Engineer: The target is a cupin from Mycobacteriaceae, and the site is a patch of its beta strands and nearby loops. The binder is a helical minibinder of 64 residues.

Target sequence: MSVSAFDARRTGVRRPLLAHAPAEPFGPARIAHWSSAANLDLLGTYLMVFDSTGVSDPWTLAYEESLYVISGEAWIVELAGEDECTSTASVGDLLVITRGATVRYGGMEGTQLLLSIAPVNWDTEGA

Starting binder sequence: QSAFDQFRSRFENAKDPEEQQAVLEAFRAYLRRNPGAPGKMSGEEWRFFRDAQKYVREELRRQQ

Structure prediction before any mutation:
């Protein structure tokens, strides 16, 4: 009996299921690894859901990231000198974060963000 | 006195979970109205606020 998230007959178009995506906590939020089962070479796609209103600890990106607001309100706090710079976004907005930036991920409780990154193997690149 | 210090004082002096919840909602409204405020809060202040939200959520659940 198959338990795969993918139909074995498909090679180019894949439909990874969010219900099967592994998830982990990240500050006030959870991050579901939505595209994990699709085994993509470059792109990773995640759902970030804020369980509380808040801002994460700093994170330095070893990749480029797009962040699309599915619902709610988000803010990204970039650590650049004495005063931290905040970029805000609401439903339908896009923020992009360059490789090497250090940011804190923030949002109102209930906010949902679609994150896409490249490269997806940033933590094992060149292995 | 920062907006976070006012929130913290009001939260700590609230007499019951219903008042605590009202204080939390007021601070959430403040954050929504003041987009620059998130960048001015420290990690310690954010952790306090996160913990306060979790505490009140559990207290209100327990009362049901």
């Amino acid at each position: 009996m198959s338990v795969s998230a993918f139909d074995a007959r498909r090679t180019g178009v894949r439909r990874p299921l969010l219900a099967h995506a592994p998830a982990e906590p990240f500050g006030p939020a959870r991050i579901a690894h939505w595209s994990s089962a699709a085994n993509l070479d470059l792109l990773g796609t995640y759902l970030m859901v804020f369980d509380s209103t808040g801002v994460s600890d700093p994170w330095t990106l070893a990749y480029e990231e797009s962040l699309y607001v599915i619902s709610g309100e988000a803010w990204i706090v970039e650590l650049a000198g004495e005063d931290e710079c905040t970029s805000t976004a609401s439903v339908g907005d896009l923020l992009v974060i360059t490789r090497g930036a250090t940011v804190r991920y923030g949002g109102m409780e209930g906010t949902q963000l679609l994150l896409s990154i490249a490269p997806v193997n940033w933590d094992t690149e060149g292995a | 006195q920062s907006a976070f210090d006012q929130f913290r004082s009001r939260f700590e002096n609230a007499k019951d979970p219903e008042e605590q919840q009202a204080v939390l909602e007021a601070f959430r409204a403040y954050l929504r109205r003041n987009p620059g405020a998130p960048g001015k809060m420290s990690g310690e202040e954010w952790r306090f606020f996160r913990d306060a939200q979790k505490y009140v959520r559990e207290e209100l659940r327990r009362q049901q």

Analyst: Every structure and outcome here is a computational prediction, and none has been confirmed by experiment. The starting binder has no reliably modelled position on the target. It is our first working design, meaning the best so far, on which each trial is built and against which it is judged.

Engineer: The first trial is Ala29Asp, in the binder's second helix. What happens?

Analyst: It is predicted to be harmless but brings no gain, so the working design stays. A methyl side chain becomes an acid, and neither version docks clearly enough to assign contacts.

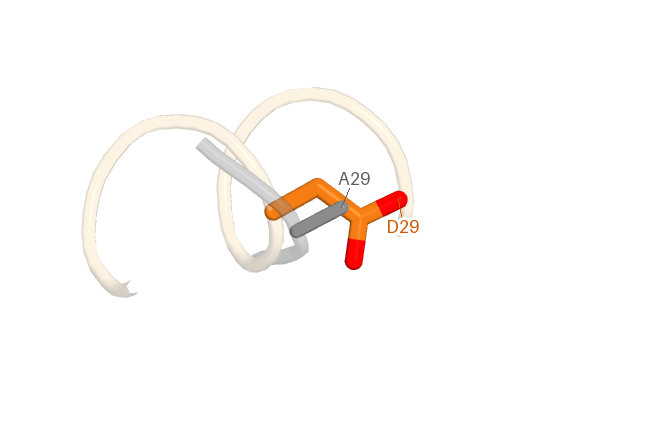
Binder mutation Ala29Asp, with the old side chain gray and the new one orange; target residues, blue in close-ups, are too distant to appear here. Throughout, dashed lines are the polar contacts of just the one model drawn; the discussion ignores those that don't recur across predictions.

Engineer: What about Arg50Leu, in the fourth helix?

Analyst: That mutation is predicted to be harmful and is dropped. It trades a positive charge for a hydrophobic group, but with the placement uncertain before and after, no contact explains the decline.

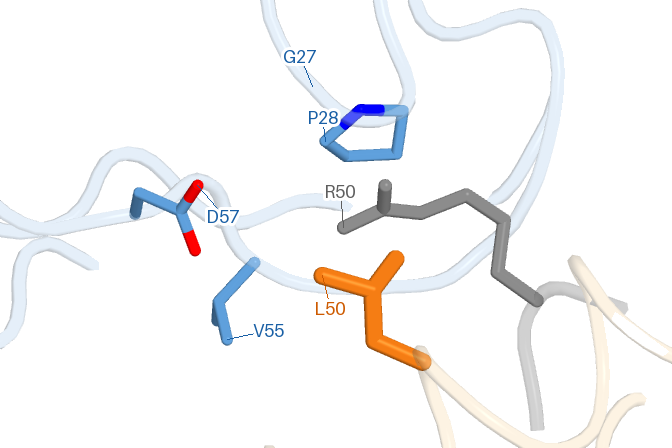
Binder mutation Arg50Leu, with target Gly27, Pro28, Val55 and Asp57.

Engineer: And Arg50Phe together with Gln53Val, on that same helix?

Analyst: The pair is predicted to be harmful. Two polar side chains turn hydrophobic, and the binder still has no dependable position. Neither mutation can be blamed individually, and neither is kept.

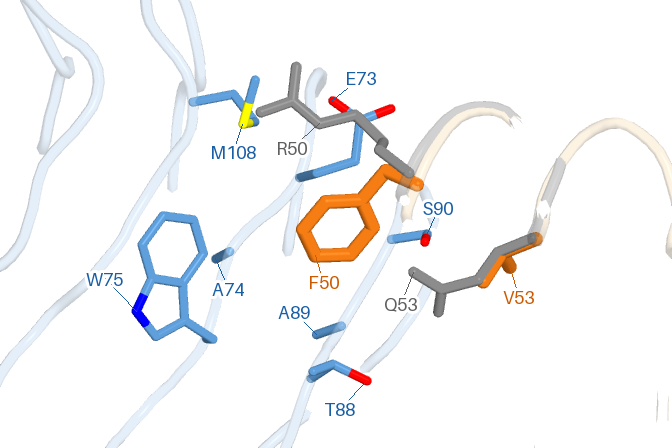
Arg50Phe and Gln53Val, with the old binder overlaid on the new pose near target Glu73, Trp75, Thr88 and Met108.

Engineer: How does Pro35Gln fare, in the third helix?

Analyst: It is predicted to be harmful, so proline stays. Glutamine frees a backbone that the proline ring restrains, which might disturb the local shape, though there are no trustworthy contacts to support that.

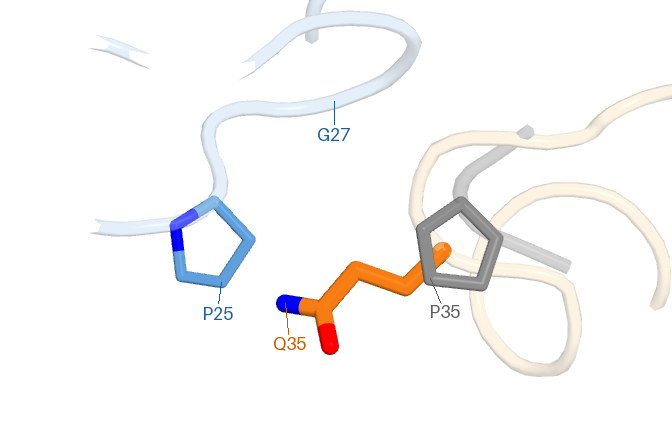
Pro35Gln, with the old binder overlaid on the new pose near target Pro25 and Gly27.

Engineer: What does Pro38Leu do, further along that helix?

Analyst: The prediction is a harmful change, and it is discarded. Leucine offers more hydrophobic surface, yet the docking remains unresolved and the cause is unclear.

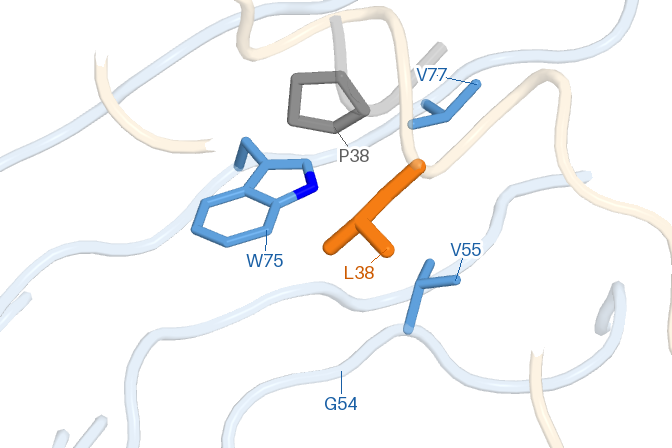
Binder mutation Pro38Leu, with target Gly54, Val55, Trp75 and Val77.

Engineer: What about Arg57Phe, in the fourth helix?

Analyst: It is predicted to be harmful, and arginine is retained. An aromatic ring cannot make arginine's salt bridges or hydrogen bonds, but neither model is certain enough to identify a lost partner.

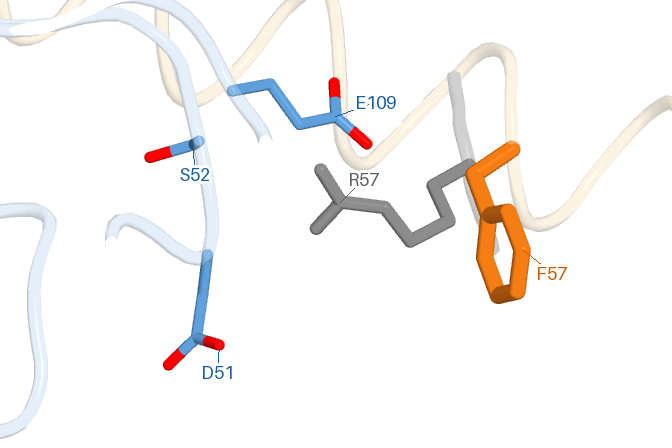
Binder mutation Arg57Phe, with target Asp51, Ser52 and Glu109.

Engineer: The next trial combines Met41Glu, in a binder loop, with Arg47Leu, in the fourth helix.

Analyst: Together they are predicted to be harmful, and both are set aside. They shift the binder's charge in the negative direction without settling where it sits, so their separate effects are unknown.

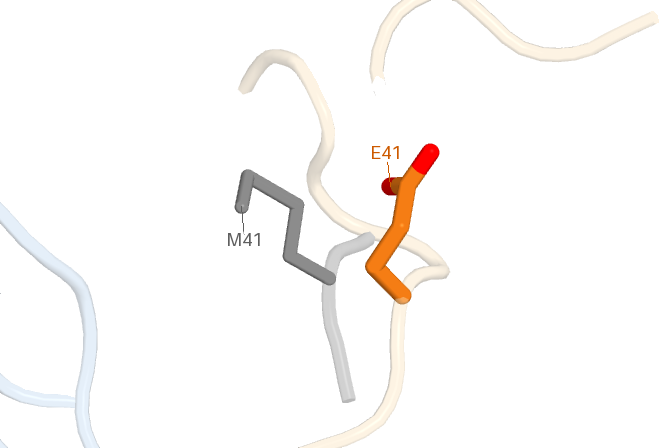
Met41Glu, with the old binder overlaid on the new pose and no target residue near enough to show.

Engineer: What happens with Phe49Asp and Arg50Ala, neighbors in the fourth helix?

Analyst: This pairing is predicted to be harmful, so the starting binder remains the working design. An aromatic ring gives way to a short acid, and a long, positively charged side chain to a methyl group. The binder's position is uncertain in both versions, so the decline cannot be traced to a contact or to either mutation alone.

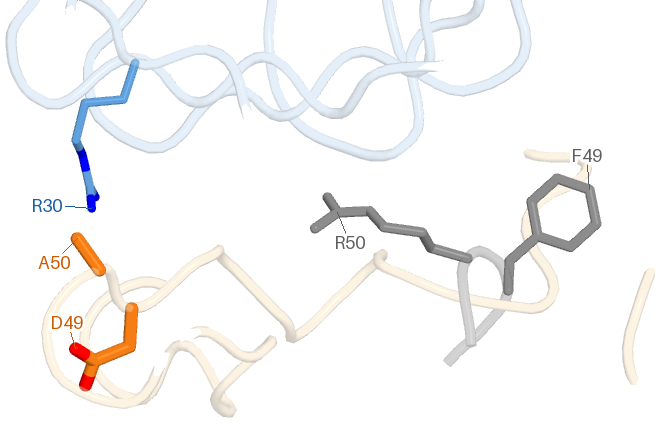
Phe49Asp and Arg50Ala, with the old binder overlaid on the new pose near target Arg30.

Engineer: And Pro38Ile, in the third helix?

Analyst: That is predicted to be very helpful, and it becomes the working design. The previously unplaced binder now has a well-defined position, with its Ile38 resting against target Trp75. The broad indole ring on that strand suits a hydrophobic partner. Since leucine here is harmful, hydrophobicity alone seems insufficient. Isoleucine branches at the beta carbon, right beside the backbone, and that shape may fit better.

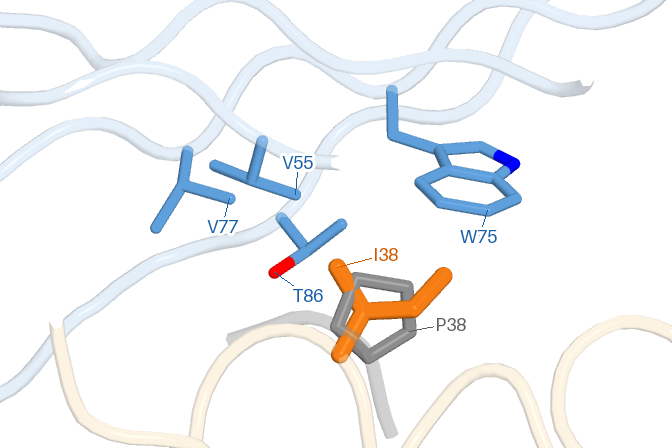
Binder mutation Pro38Ile, with target Val55, Trp75, Val77 and Thr86.

Engineer: With that carried forward, what does Arg28Ala do in the second helix?

Analyst: It is predicted to be helpful and is kept. Binder Arg28 lies against target Thr53 and Met108 and forms a salt bridge with target Glu109. Alanine retains only the Thr53 contact, while binder Pro35 gains one with target Thr88. Removing a long side chain may let the binder settle more comfortably. An exposed salt bridge can be worth little, because both charges give up water to form it.

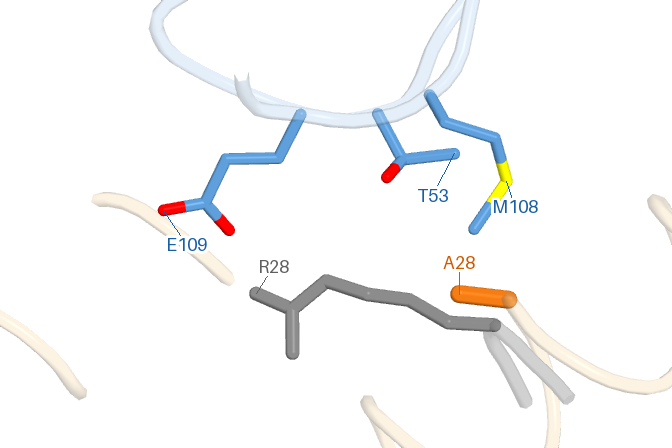
Binder mutation Arg28Ala, with target Thr53, Met108 and Glu109.

Engineer: What comes of Arg50Glu, a charge reversal in the fourth helix?

Analyst: It is predicted to be harmless, with no real advantage, so it is not adopted. Arginine meets target Gly27 and Pro28, and glutamate still meets Pro28. Neither makes a salt bridge, which suggests that the sign of the charge matters little beside this loop.

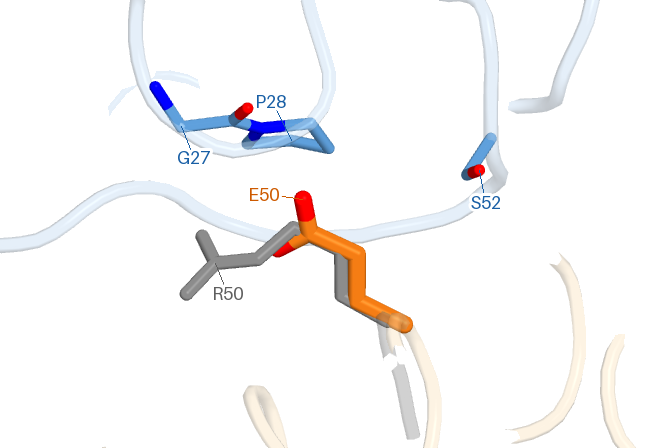
Binder mutation Arg50Glu, with target Gly27, Pro28 and Ser52.

Engineer: And Gly43Ser with Arg50Ile, both in the fourth helix?

Analyst: The combination is predicted to be helpful, and both join the working design. Binder Gly43 only grazes target Arg104, whereas serine hydrogen bonds to it. At binder position 50, isoleucine gives up target Gly27, keeps Pro28 and adds Gly54, loop residues that a compact hydrophobic group can approach closely. Either mutation could supply the gain. Leucine at 50 is harmful in the starting binder, so this is no general case for hydrophobic residues there.

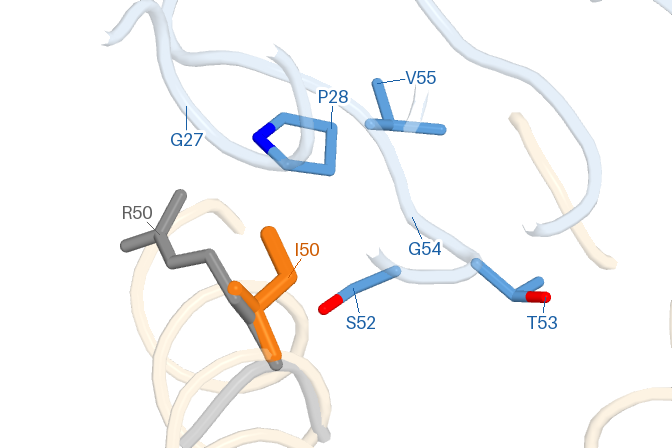
Binder mutation Arg50Ile, with target Gly27, Pro28 and the stretch from Ser52 to Val55.

Engineer: How about Pro35Phe, in the third helix?

Analyst: It is predicted to be very harmful and is rejected. In the working design, binder Pro35 just brushes target Thr86 and Thr88, and with phenylalanine the binder loses its defined placement. Such light contacts hardly explain so large a drop. Since glutamine is also unfavorable, proline's value may lie in shaping the backbone or in its compactness.

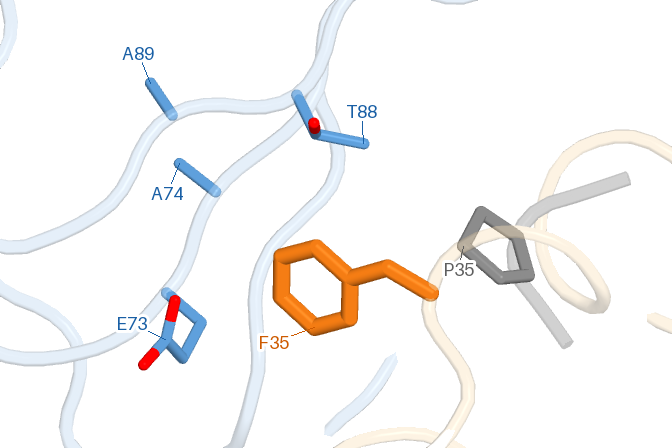
Binder mutation Pro35Phe, with target Glu73, Ala74, Thr88 and Ala89.

Engineer: What is the result of Arg32Glu, in the second helix?

Analyst: A strongly harmful effect is predicted, so arginine stays. Binder Arg32 sits against target Glu73 and Met108. Glutamate preserves the Met108 contact but brings its negative charge close to Glu73, making repulsion between the acids the likely cause.

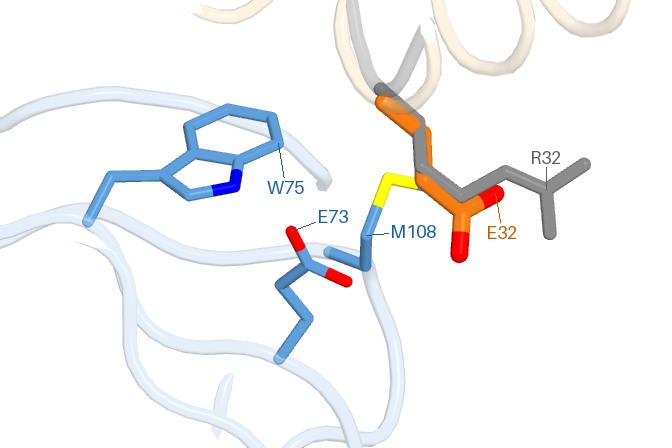
Binder mutation Arg32Glu, with target Glu73, Trp75 and Met108.

Engineer: What about Phe49Asn with Ile50Val, in the fourth helix?

Analyst: That pair is predicted to be very harmful, and neither is retained. Binder Phe49 presses against target Thr53, which asparagine scarcely reaches. Binder Ile50 fits against target Pro28 and Gly54, while valine only skims those residues, Ser52 and Thr53.

Elsewhere, binder Ala28 loses target Thr53, binder Gln53 loses its packing against target Ser52, and binder Ser43 loses its hydrogen bond to target Arg104. A new salt bridge from binder Lys40 to target Glu84 and a backbone hydrogen bond between binder Met41 and target Arg104 do not compensate. The smaller side chains probably loosen the fit along the loops, though their shares cannot be separated.

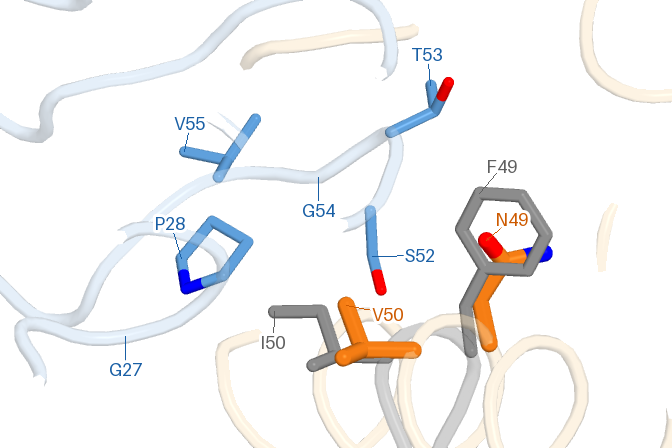
Binder mutations Phe49Asn and Ile50Val, with target Pro28, Ser52, Thr53 and Gly54 among the residues shown.

Engineer: And Trp46Val, also in the fourth helix?

Analyst: It is predicted to be severely harmful, so tryptophan remains. Binder Trp46 spans target Gly54, Val55 and Trp75, but valine reaches only Val55. The binder shifts, and its Ile38 leaves target Thr86, its Ser43 loses the hydrogen bond to target Arg104, and its Arg47 loses a salt bridge to target Asp57. The large ring appears to bridge loop and strand, keeping the surrounding contacts aligned.

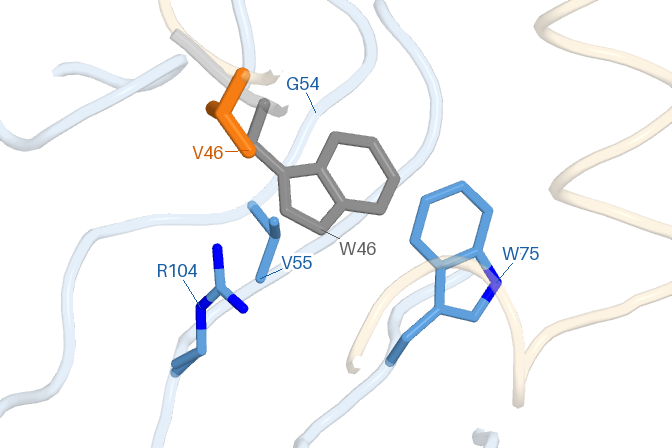
Binder mutation Trp46Val, with target Gly54, Val55, Trp75 and Arg104.

Engineer: What does Ile38Val do, in the third helix?

Analyst: This one is predicted to be harmless but no better, so isoleucine stays. Valine keeps the contact with target Trp75 and loses the one with Thr86, while binder Leu31 now also meets Trp75, perhaps making up the difference. Valine is also beta-branched, which supports the idea that shape separates it and isoleucine from leucine here.

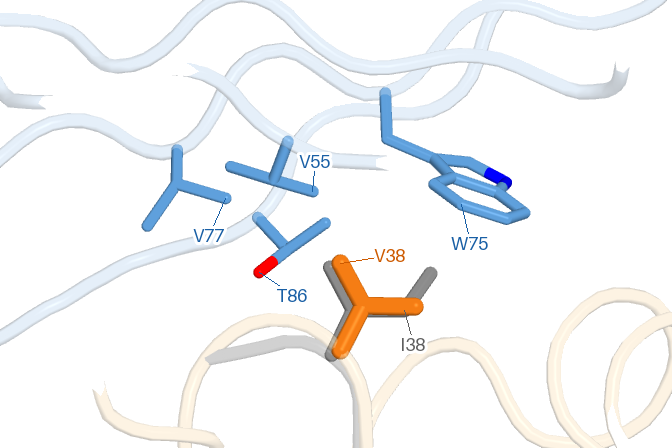
Binder mutation Ile38Val, with target Val55, Trp75, Val77 and Thr86.

Engineer: Which design is best overall?

Analyst: The one carrying Arg28Ala, Pro38Ile, Gly43Ser and Arg50Ile. It is predicted to be far better than the start, and its interface is modelled with confidence.

Final binder sequence: QSAFDQFRSRFENAKDPEEQQAVLEAFAAYLRRNPGAIGKMSSEEWRFFIDAQKYVREELRRQQ

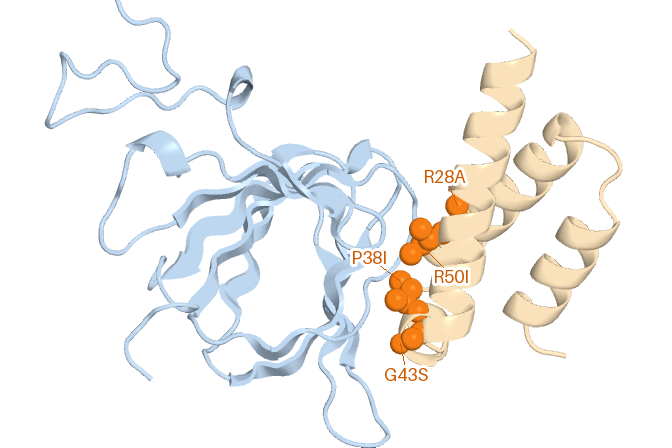
The whole final complex, with the target pale blue, the binder pale orange and side chains that differ from the start as orange spheres.

Engineer: So what does this target want from a binder?

Analyst: The predictions favor a hydrophobic center, with beta-branched isoleucine or valine at binder position 38 against target Trp75, and a large aromatic, binder Trp46, reaching from there to target Gly54 and Val55. Beside it, binder Phe49 and Ile50 cover target Thr53, Pro28 and Gly54, and binder Ser43 hydrogen bonds to target Arg104, although the support for those choices comes from paired mutations. The predictions also favor small alanine at binder position 28, proline at 35 and arginine at 32, next to target Glu73.

Polar contacts complete the modelled interface. Binder Arg47 pairs with target Asp57, and binder Gln53 hydrogen bonds to the backbone of target Thr53. Binder Arg57 forms a salt bridge with target Glu109 and hydrogen bonds to target Ser52 and the Asp51 backbone. Replacements at these binder positions appear only in trials without reliable docking, so their importance is less certain.

The predictions argue against an acid at binder position 32, leucine at 38, glutamine or phenylalanine at 35, a small side chain at 46, and shrinking 49 and 50 together.